# Mutating a minibinder against ribosomal protein eS24

The target was eS24, a protein of the small ribosomal subunit, from Candidatus Bathyarchaeota. The sequence used may represent a single domain.

Target sequence: MGEVKLLKEYENPLLERKEVEFEVTHVKASSPSRFEVKEKIAEKLGVDPKFVYIIKMETKTNTWKTFGIAHVYNSEERAKLLLPKHIILRNLPKEEKEKVEKEKA

The binder was a 77-residue minibinder.

Starting sequence: GEPEYYYDNEREFLIAVGILLEIVREKGASSPRLRRFYFLHLRINRRHLRRNRRDYSPEAIREVEAALAETERLARQ

In silico complex, binder last:
């Protein structure tokens, strides 16, 4: 995975959320996975990756760049309040996804 | 400065202004720091509504305006 650059960061204290616009420049590689980007963003911000949620990522036509939006929450409770369930599930590791699916059963 | 707040949808906007109202109800407005916090967020969210009014249902607009108005009333006490 190439360089991850945080383009804009803005905070919403009422929602206890930071929203991050980011860019990945990928050289000699396919588009980055959500997991890889989430880990790098968490590293750059000094937070636990579990509080980082990739909202969208899109590779621009005719570029080597992927642009996206991530949310960083102060707590998982705030994330669950605000985010659609499919976004939450897409951002969970496999073991956590299996737990959530069992609880629904 | 005064940041521009981003809301993904009207539900998020309603939650945010509801939280602001809950804070002023719980903590009151006796502290200068709290008063600055309330008036800052009133300005930010009123600006957001003004610039994005057509993205919201009439019902959501009425609820947001009511919550902001009540927040301001309590913040001035």
């Amino acid at each position: 995975m190439g360089e991850v650059k945080l383009l804009k960061e803005y905070e919403n204290p009422l929602l206890e959320r930071k929203e991050v616009e980011f860019e990945v420049t990928h050289v000699k590689a396919s588009s980055p996975s959500r997991f890889e980007v989430k880990e790098k963003i968490a590293e750059k911000l000094g937070v636990d990756p579990k509080f980082v949620y990739i909202i969208k990522m899109e590779t621009k036509t005719n570029t080597w760049k992927t642009f996206g939006i991530a949310h960083v929450y102060n707590s998982e409770e705030r994330a669950k309040l605000l985010l659609p369930k499919h976004i939450i599930l897409r951002n969970l590791p496999k073991e956590e996804k299996e737990k959530v699916e069992k609880e629904k059963a | 400065g005064e940041p521009e707040y981003y809301y993904d949808n009207e539900r998020e906007f309603l939650i945010a202004v509801g939280i602001l109202l809950e804070i002023v109800r719980e903590k009151g407005a006796s502290s200068p720091r709290l008063r600055r916090f309330y008036f800052l967020h009133l300005r930010i969210n009123r600006r957001h509504l003004r610039r994005n009014r057509r993205d919201y249902s009439p019902e959501a607009i009425r609820e947001v305006e009511a919550a902001l108005a009540e927040t301001e009333r309590l913040a001035r006490q």

The site on the target combined strand residues, including Tyr10, Asn12, Arg17, Glu19, Ile55 and His71, with a loop carrying Pro13, Leu14 and Leu15 and a stretch from Leu81 to Ile87. The binder approached it with an N-terminal loop and two helices. Each variant carried one mutation and was compared with the current lead, the best design up to that point. All structures and binding effects described here were computed, and none was tested by experiment.

## Phe37Tyr

Phe37Tyr, in the binder's second helix, was predicted to strengthen binding. Both rings only grazed target Leu14, so the added hydroxyl had no evident partner. Elsewhere, the backbone of binder Tyr6 gained a hydrogen bond to target Asn12, while binder Tyr5 lost contact with target Leu14. The benefit may have come from a small adjustment of the pose. This variant became the current lead.

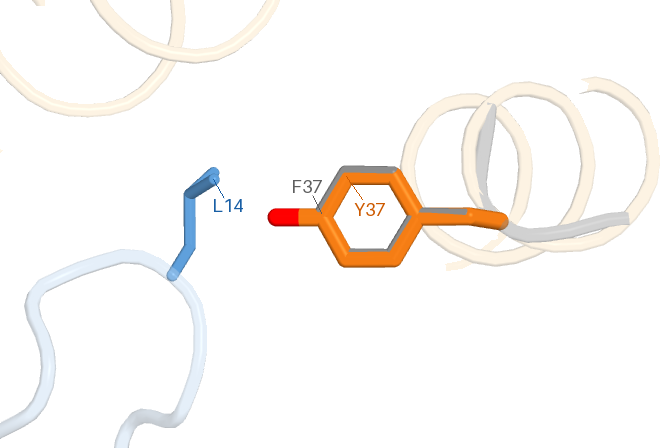
Phe37Tyr near target Leu14, with the old binder laid onto the new pose, the old side chain in gray, the new one in orange and target residues in blue. Here and below, any dashes link polar atoms that lie close in one sampled model; a bond that most other predictions lack is treated as absent in the text.

## Asp8Val

Predicted affinity increased greatly with Asp8Val. In the binder's loop, aspartate had formed a hydrogen bond to target His71 but also lay near the negative charge of target Glu19. Valine instead nestled against target Ile55, Pro84 and Ile87. Relieving repulsion and covering a nonpolar patch probably outweighed the lost hydrogen bond.

The surrounding contacts shifted too. Binder Pro3 and Tyr5 reached target Tyr10, and binder Glu4 came near target Glu21. Binder Tyr5 left target Pro13, binder Ile15 left target Leu81, and the Tyr6 bond to target Asn12 disappeared. Val8 joined Tyr37 in the current lead.

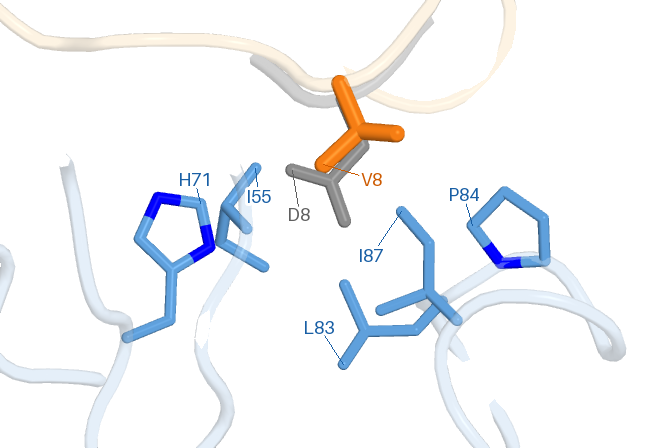
Asp8Val among target Ile55, His71, Leu83, Pro84 and Ile87, with the old binder laid onto the new pose.

## Tyr6Phe

Tyr6Phe left predicted affinity essentially unchanged. In the current lead, this loop residue made backbone hydrogen bonds to target Arg17, Glu19 and His71 and rested against target Ile55, Lys56 and Ile69. Phenylalanine preserved all of these contacts, suggesting that the hydroxyl contributed little. Tyr6 was retained.

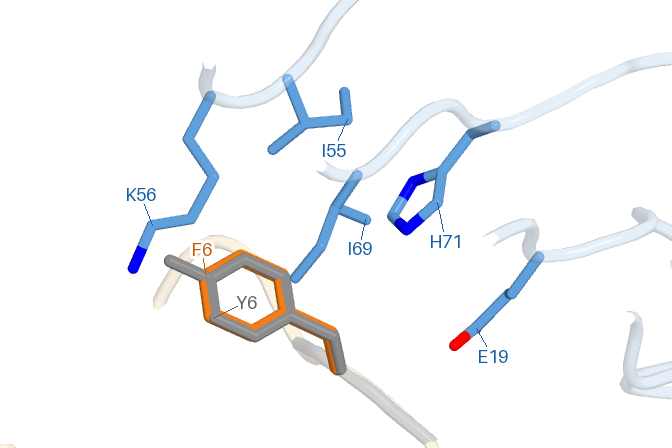
Tyr6Phe with target Glu19, Ile55, Lys56, Ile69 and His71.

## Pro3Met

The Pro3Met variant was predicted to bind worse. Methionine lay against target Tyr10, as proline had, but binder Tyr5 lost both its contact with that ring and its hydrogen bond to the backbone of target Glu11. Proline restricts backbone rotation, and may have helped hold the start of the binder's loop in place. Pro3 stayed.

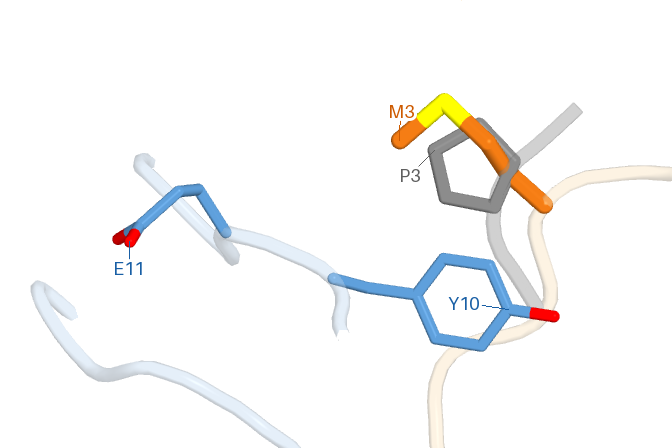
Pro3Met beside target Tyr10 and Glu11.

## Tyr6Lys

Placing lysine at binder position 6 was predicted to weaken binding sharply. The backbone hydrogen bonds survived, as did contact with target Ile69, but the packing against target Ile55 and Lys56 was lost. A slender, charged chain probably could not cover the surface that a ring had covered, and it brought positive charge toward a target lysine. A new contact between binder Glu12 and target Leu15 did not compensate, and the mutation was dropped.

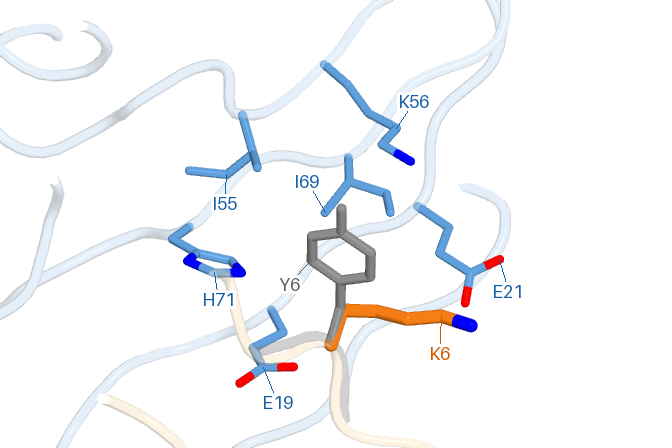
Tyr6Lys with target Glu19, Glu21, Ile55, Lys56, Ile69 and His71.

## Glu4Leu

Glu4Leu brought a large decrease in predicted affinity. The binder's loop glutamate had leaned on target Tyr10 while lying near target Glu21, a like charge. Leucine removed that apparent repulsion but only brushed target Tyr10, Glu19 and Glu21, and binder Tyr5 also lost contact with Tyr10. The packing around this target ring seems to have mattered more than the charge pairing. Glu4 was kept.

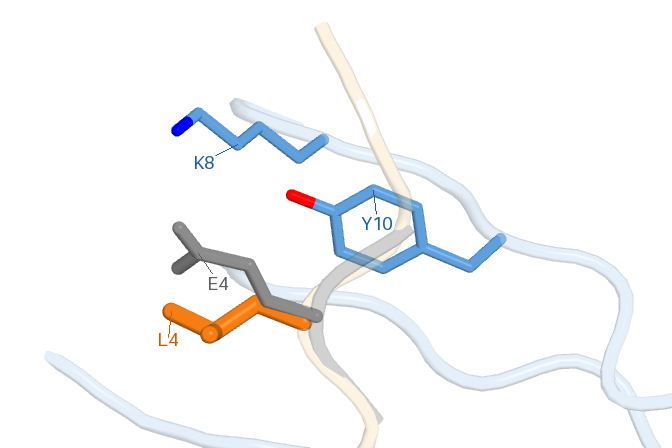
Glu4Leu near target Lys8 and Tyr10.

## Tyr6Ile

With Tyr6Ile, the binder was predicted to bind much worse. Isoleucine maintained the backbone hydrogen bonds and touched target Glu21 and Ile69, but did not reach target Ile55 or Lys56. Binder Tyr5 also lost its contacts with target Tyr10 and Glu11, and binder Glu4 moved away from target Glu21.

Alongside the phenylalanine and lysine variants, this suggested that position 6 needed the breadth of an aromatic ring, and that nonpolar character alone was insufficient. The current lead was unchanged.

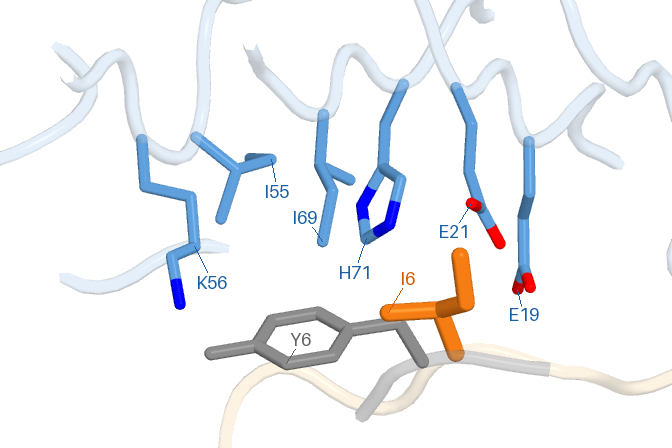
Tyr6Ile with target Glu19, Glu21, Ile55, Lys56, Ile69 and His71.

## Arg11Ala

Arg11Ala, in the binder's first helix, was predicted to weaken binding. Arginine had donated hydrogen bonds to the backbone of target Leu81 and Leu82, whereas alanine made no lasting contact with the target. Backbone carbonyls near the end of a helix are good partners for a guanidinium group, and losing these bonds plausibly explained the decline. Arg11 remained.

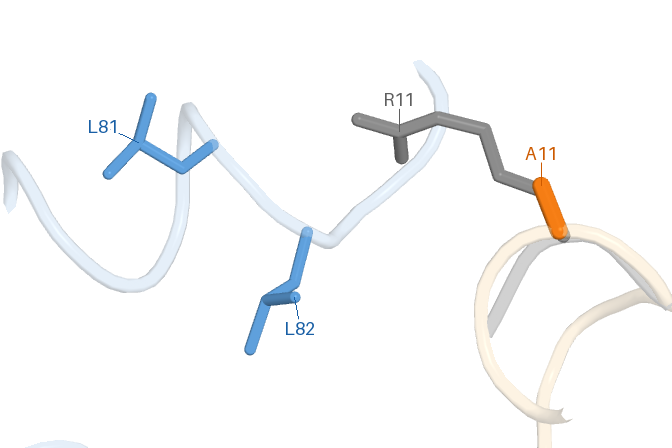
Arg11Ala opposite target Leu81 and Leu82.

## Pro3Glu

Predicted affinity decreased with Pro3Glu. Glutamate still lay against target Tyr10, and no other contacts changed, so the contacts did not explain the result. That both methionine and glutamate fell short was consistent with a role for proline's rigid ring in the binder's loop. The current lead kept Pro3.

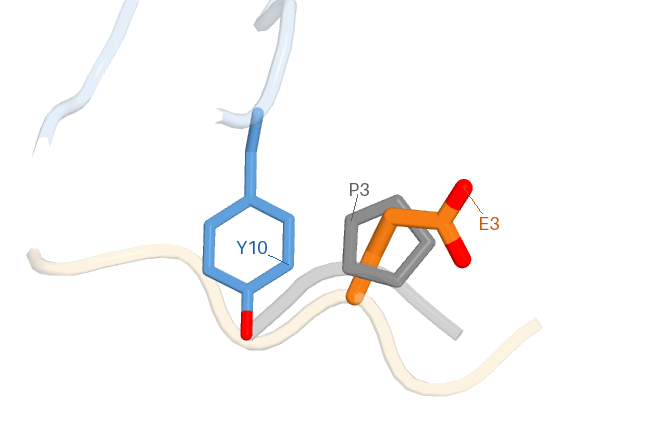
Pro3Glu beside target Tyr10.

## Ile19Leu

The binder carrying Ile19Leu was predicted to bind worse. Both residues, on the first helix, touched target Leu14, leaving no obvious cause among the contacts. Leucine matches isoleucine in size but branches one carbon farther from the backbone, which may have made for a poorer fit. The mutation was not adopted.

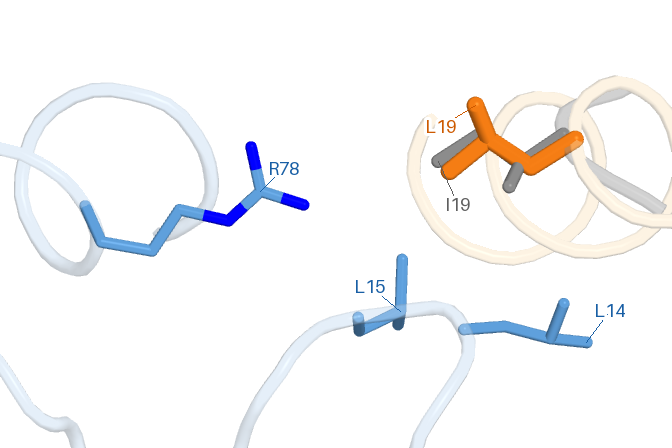
Ile19Leu near target Leu14, Leu15 and Arg78.

## Tyr5Gly

Tyr5Gly was predicted to weaken binding severely, and the variant could not be placed reliably on the target. The binder's tyrosine had lain against target Tyr10, Asn12 and Glu19 and formed a hydrogen bond to the backbone of target Glu11. Glycine removed the whole side chain and made the loop more flexible, either of which could have unsettled the complex. Tyr5 was retained.

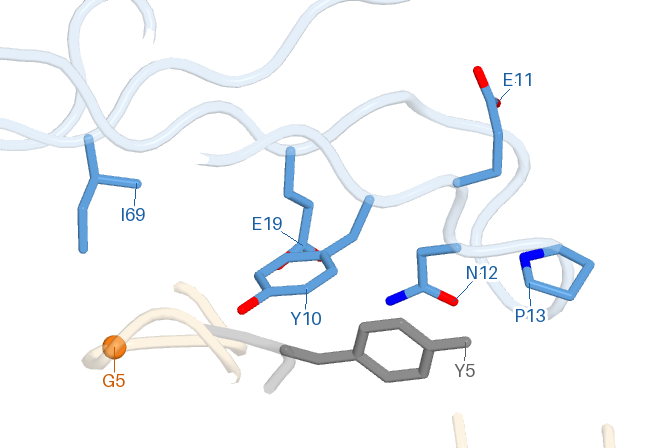
Tyr5Gly with target Tyr10, Glu11, Asn12, Pro13, Glu19 and Ile69, with the variant laid onto the earlier design's pose.

## Ala16Leu

Predicted affinity fell steeply with Ala16Leu, and no dependable binding arrangement emerged. Alanine, on the binder's first helix, had sat against target Leu14 and Leu15. Although leucine suited those neighbors chemically, there was probably no room for more than a methyl group. Ala16 stayed in the current lead.

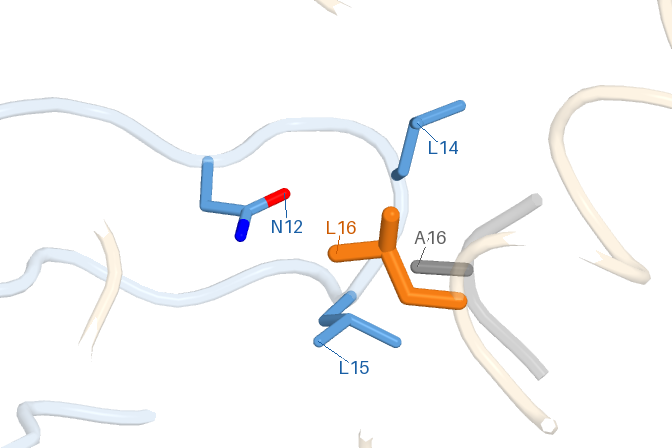
Ala16Leu facing target Asn12, Leu14 and Leu15.

## His41Asn

His41Asn, in the binder's second helix, was predicted to bind worse than the current lead. Asparagine still touched target Leu14, as histidine had, but binder Tyr5 lost its packing on target Tyr10 and its hydrogen bond to target Glu11. The smaller amide may have supported the pose less well than the ring, although the link to Tyr5 was unclear. His41 was kept.

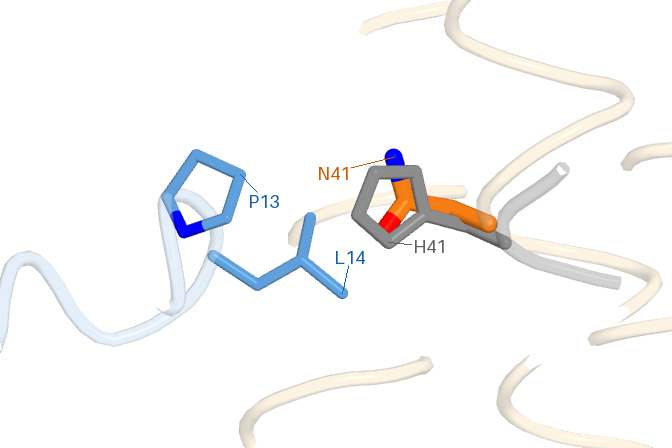
His41Asn beside target Pro13 and Leu14.

## Ile19Thr

Predicted affinity increased with Ile19Thr. Threonine touched target Leu14 just as isoleucine had, so the contacts gave no direct explanation. Like isoleucine, and unlike leucine, threonine branches at the beta carbon, but it is smaller and more polar. A compact residue of this shape may have fitted more comfortably beside the target's loop. This variant became the current lead, carrying Val8, Thr19 and Tyr37.

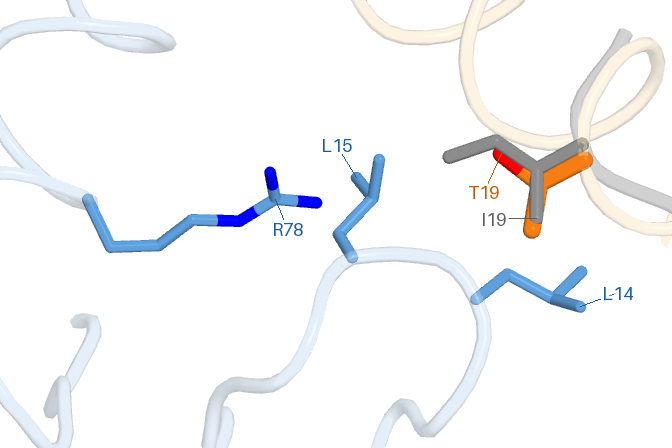
Ile19Thr near target Leu14, Leu15 and Arg78.

## Glu12Asp

Glu12Asp made no appreciable difference to predicted binding. From the binder's first helix, either acid formed a salt bridge with target Arg17. The long, flexible arginine could presumably accommodate a partner shorter by one methylene group. Glu12 was left in place.

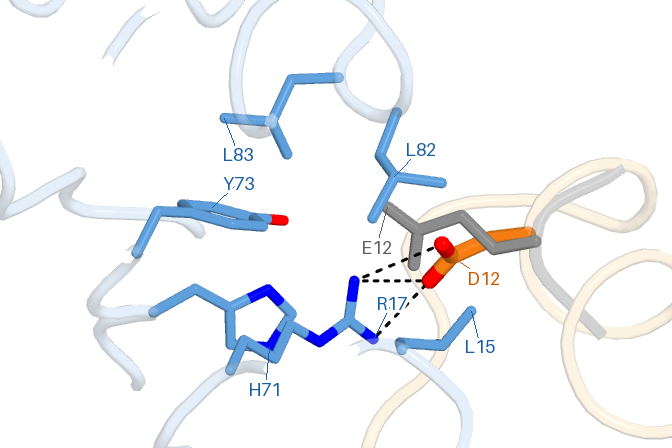
Glu12Asp with target Leu15, Arg17, His71, Tyr73, Leu82 and Leu83.

## Ala16Lys

The Ala16Lys variant was predicted to bind far worse, and its position on the target was uncertain. Lysine put a long, charged side chain where the binder's alanine had fitted against target Leu14 and Leu15. Crowding was the likely problem, as with leucine, perhaps compounded by charge against a nonpolar surface. The mutation was discarded.

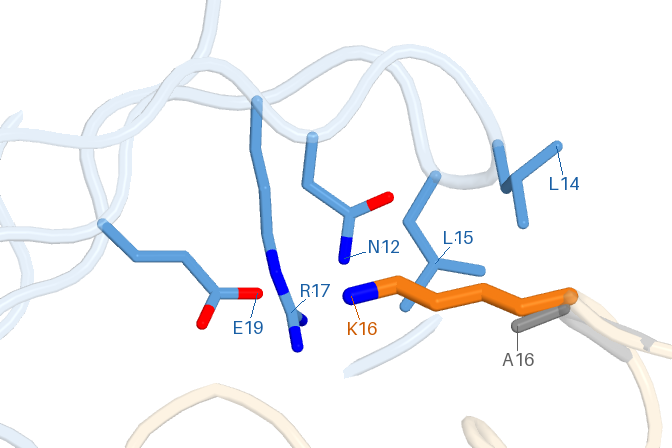
Ala16Lys with target Asn12, Leu14, Leu15, Arg17 and Glu19, with the variant laid onto the earlier design's pose.

## Ala16Trp

A large drop in predicted affinity followed Ala16Trp, again without a well-defined complex. The bulky indole probably could not fit where alanine had met target Leu14 and Leu15. Aliphatic, charged and aromatic replacements had all fared similarly at this binder position, pointing to size as the shared cause. Ala16 was retained.

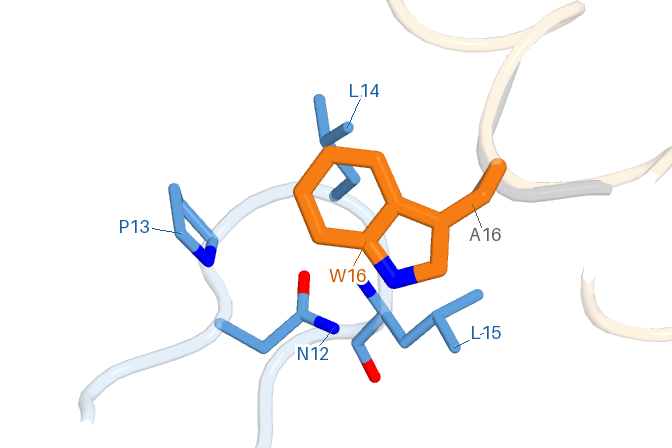
Ala16Trp with target Asn12, Pro13, Leu14 and Leu15, with the variant laid onto the earlier design's pose.

## The final design

The best design overall combined Asp8Val, Ile19Thr and Phe37Tyr. It was predicted to bind far better than the starting design, and its interface was modeled with confidence.

Final sequence: GEPEYYYVNEREFLIAVGTLLEIVREKGASSPRLRRYYFLHLRINRRHLRRNRRDYSPEAIREVEAALAETERLARQ

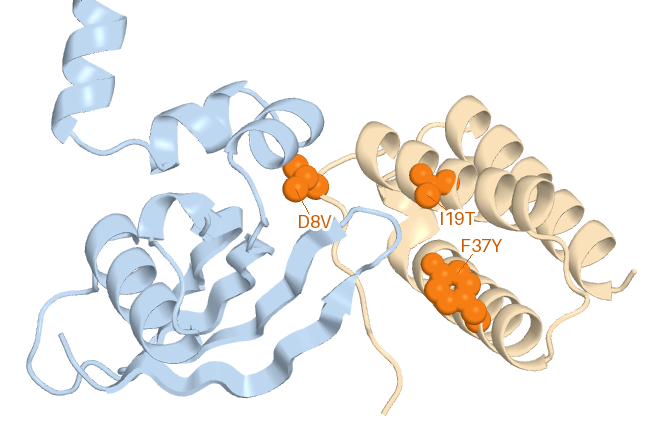
The final complex, with the target in pale blue, the binder in pale orange and the side chains that differ from the start as orange spheres.

## What the target wants from a binder

In the binder's N-terminal loop, the predictions favored an aromatic ring at position 6, either tyrosine or phenylalanine, covering target Ile55, Lys56 and Ile69 while the backbone bonded to the target's strands. At position 8, nonpolar valine against target Ile55, Pro84 and Ile87 was strongly preferred to an acid near target Glu19. Binder Pro3, Glu4 and Tyr5, gathered around target Tyr10, were each better than the replacements tried.

On the first helix, the predictions favored arginine at position 11 for the backbone of target Leu81 and Leu82, and accepted either acid at position 12 opposite target Arg17. Beside target Leu14, they favored alanine at position 16 and compact threonine at position 19. On the second helix, they preferred His41 and Tyr37, the latter resting against target Pro13 in the final model.

Besides an acid at position 8, the changes the models most strongly disfavored were bulk at position 16, loss of the ring at position 5 or 6, and leucine at position 4.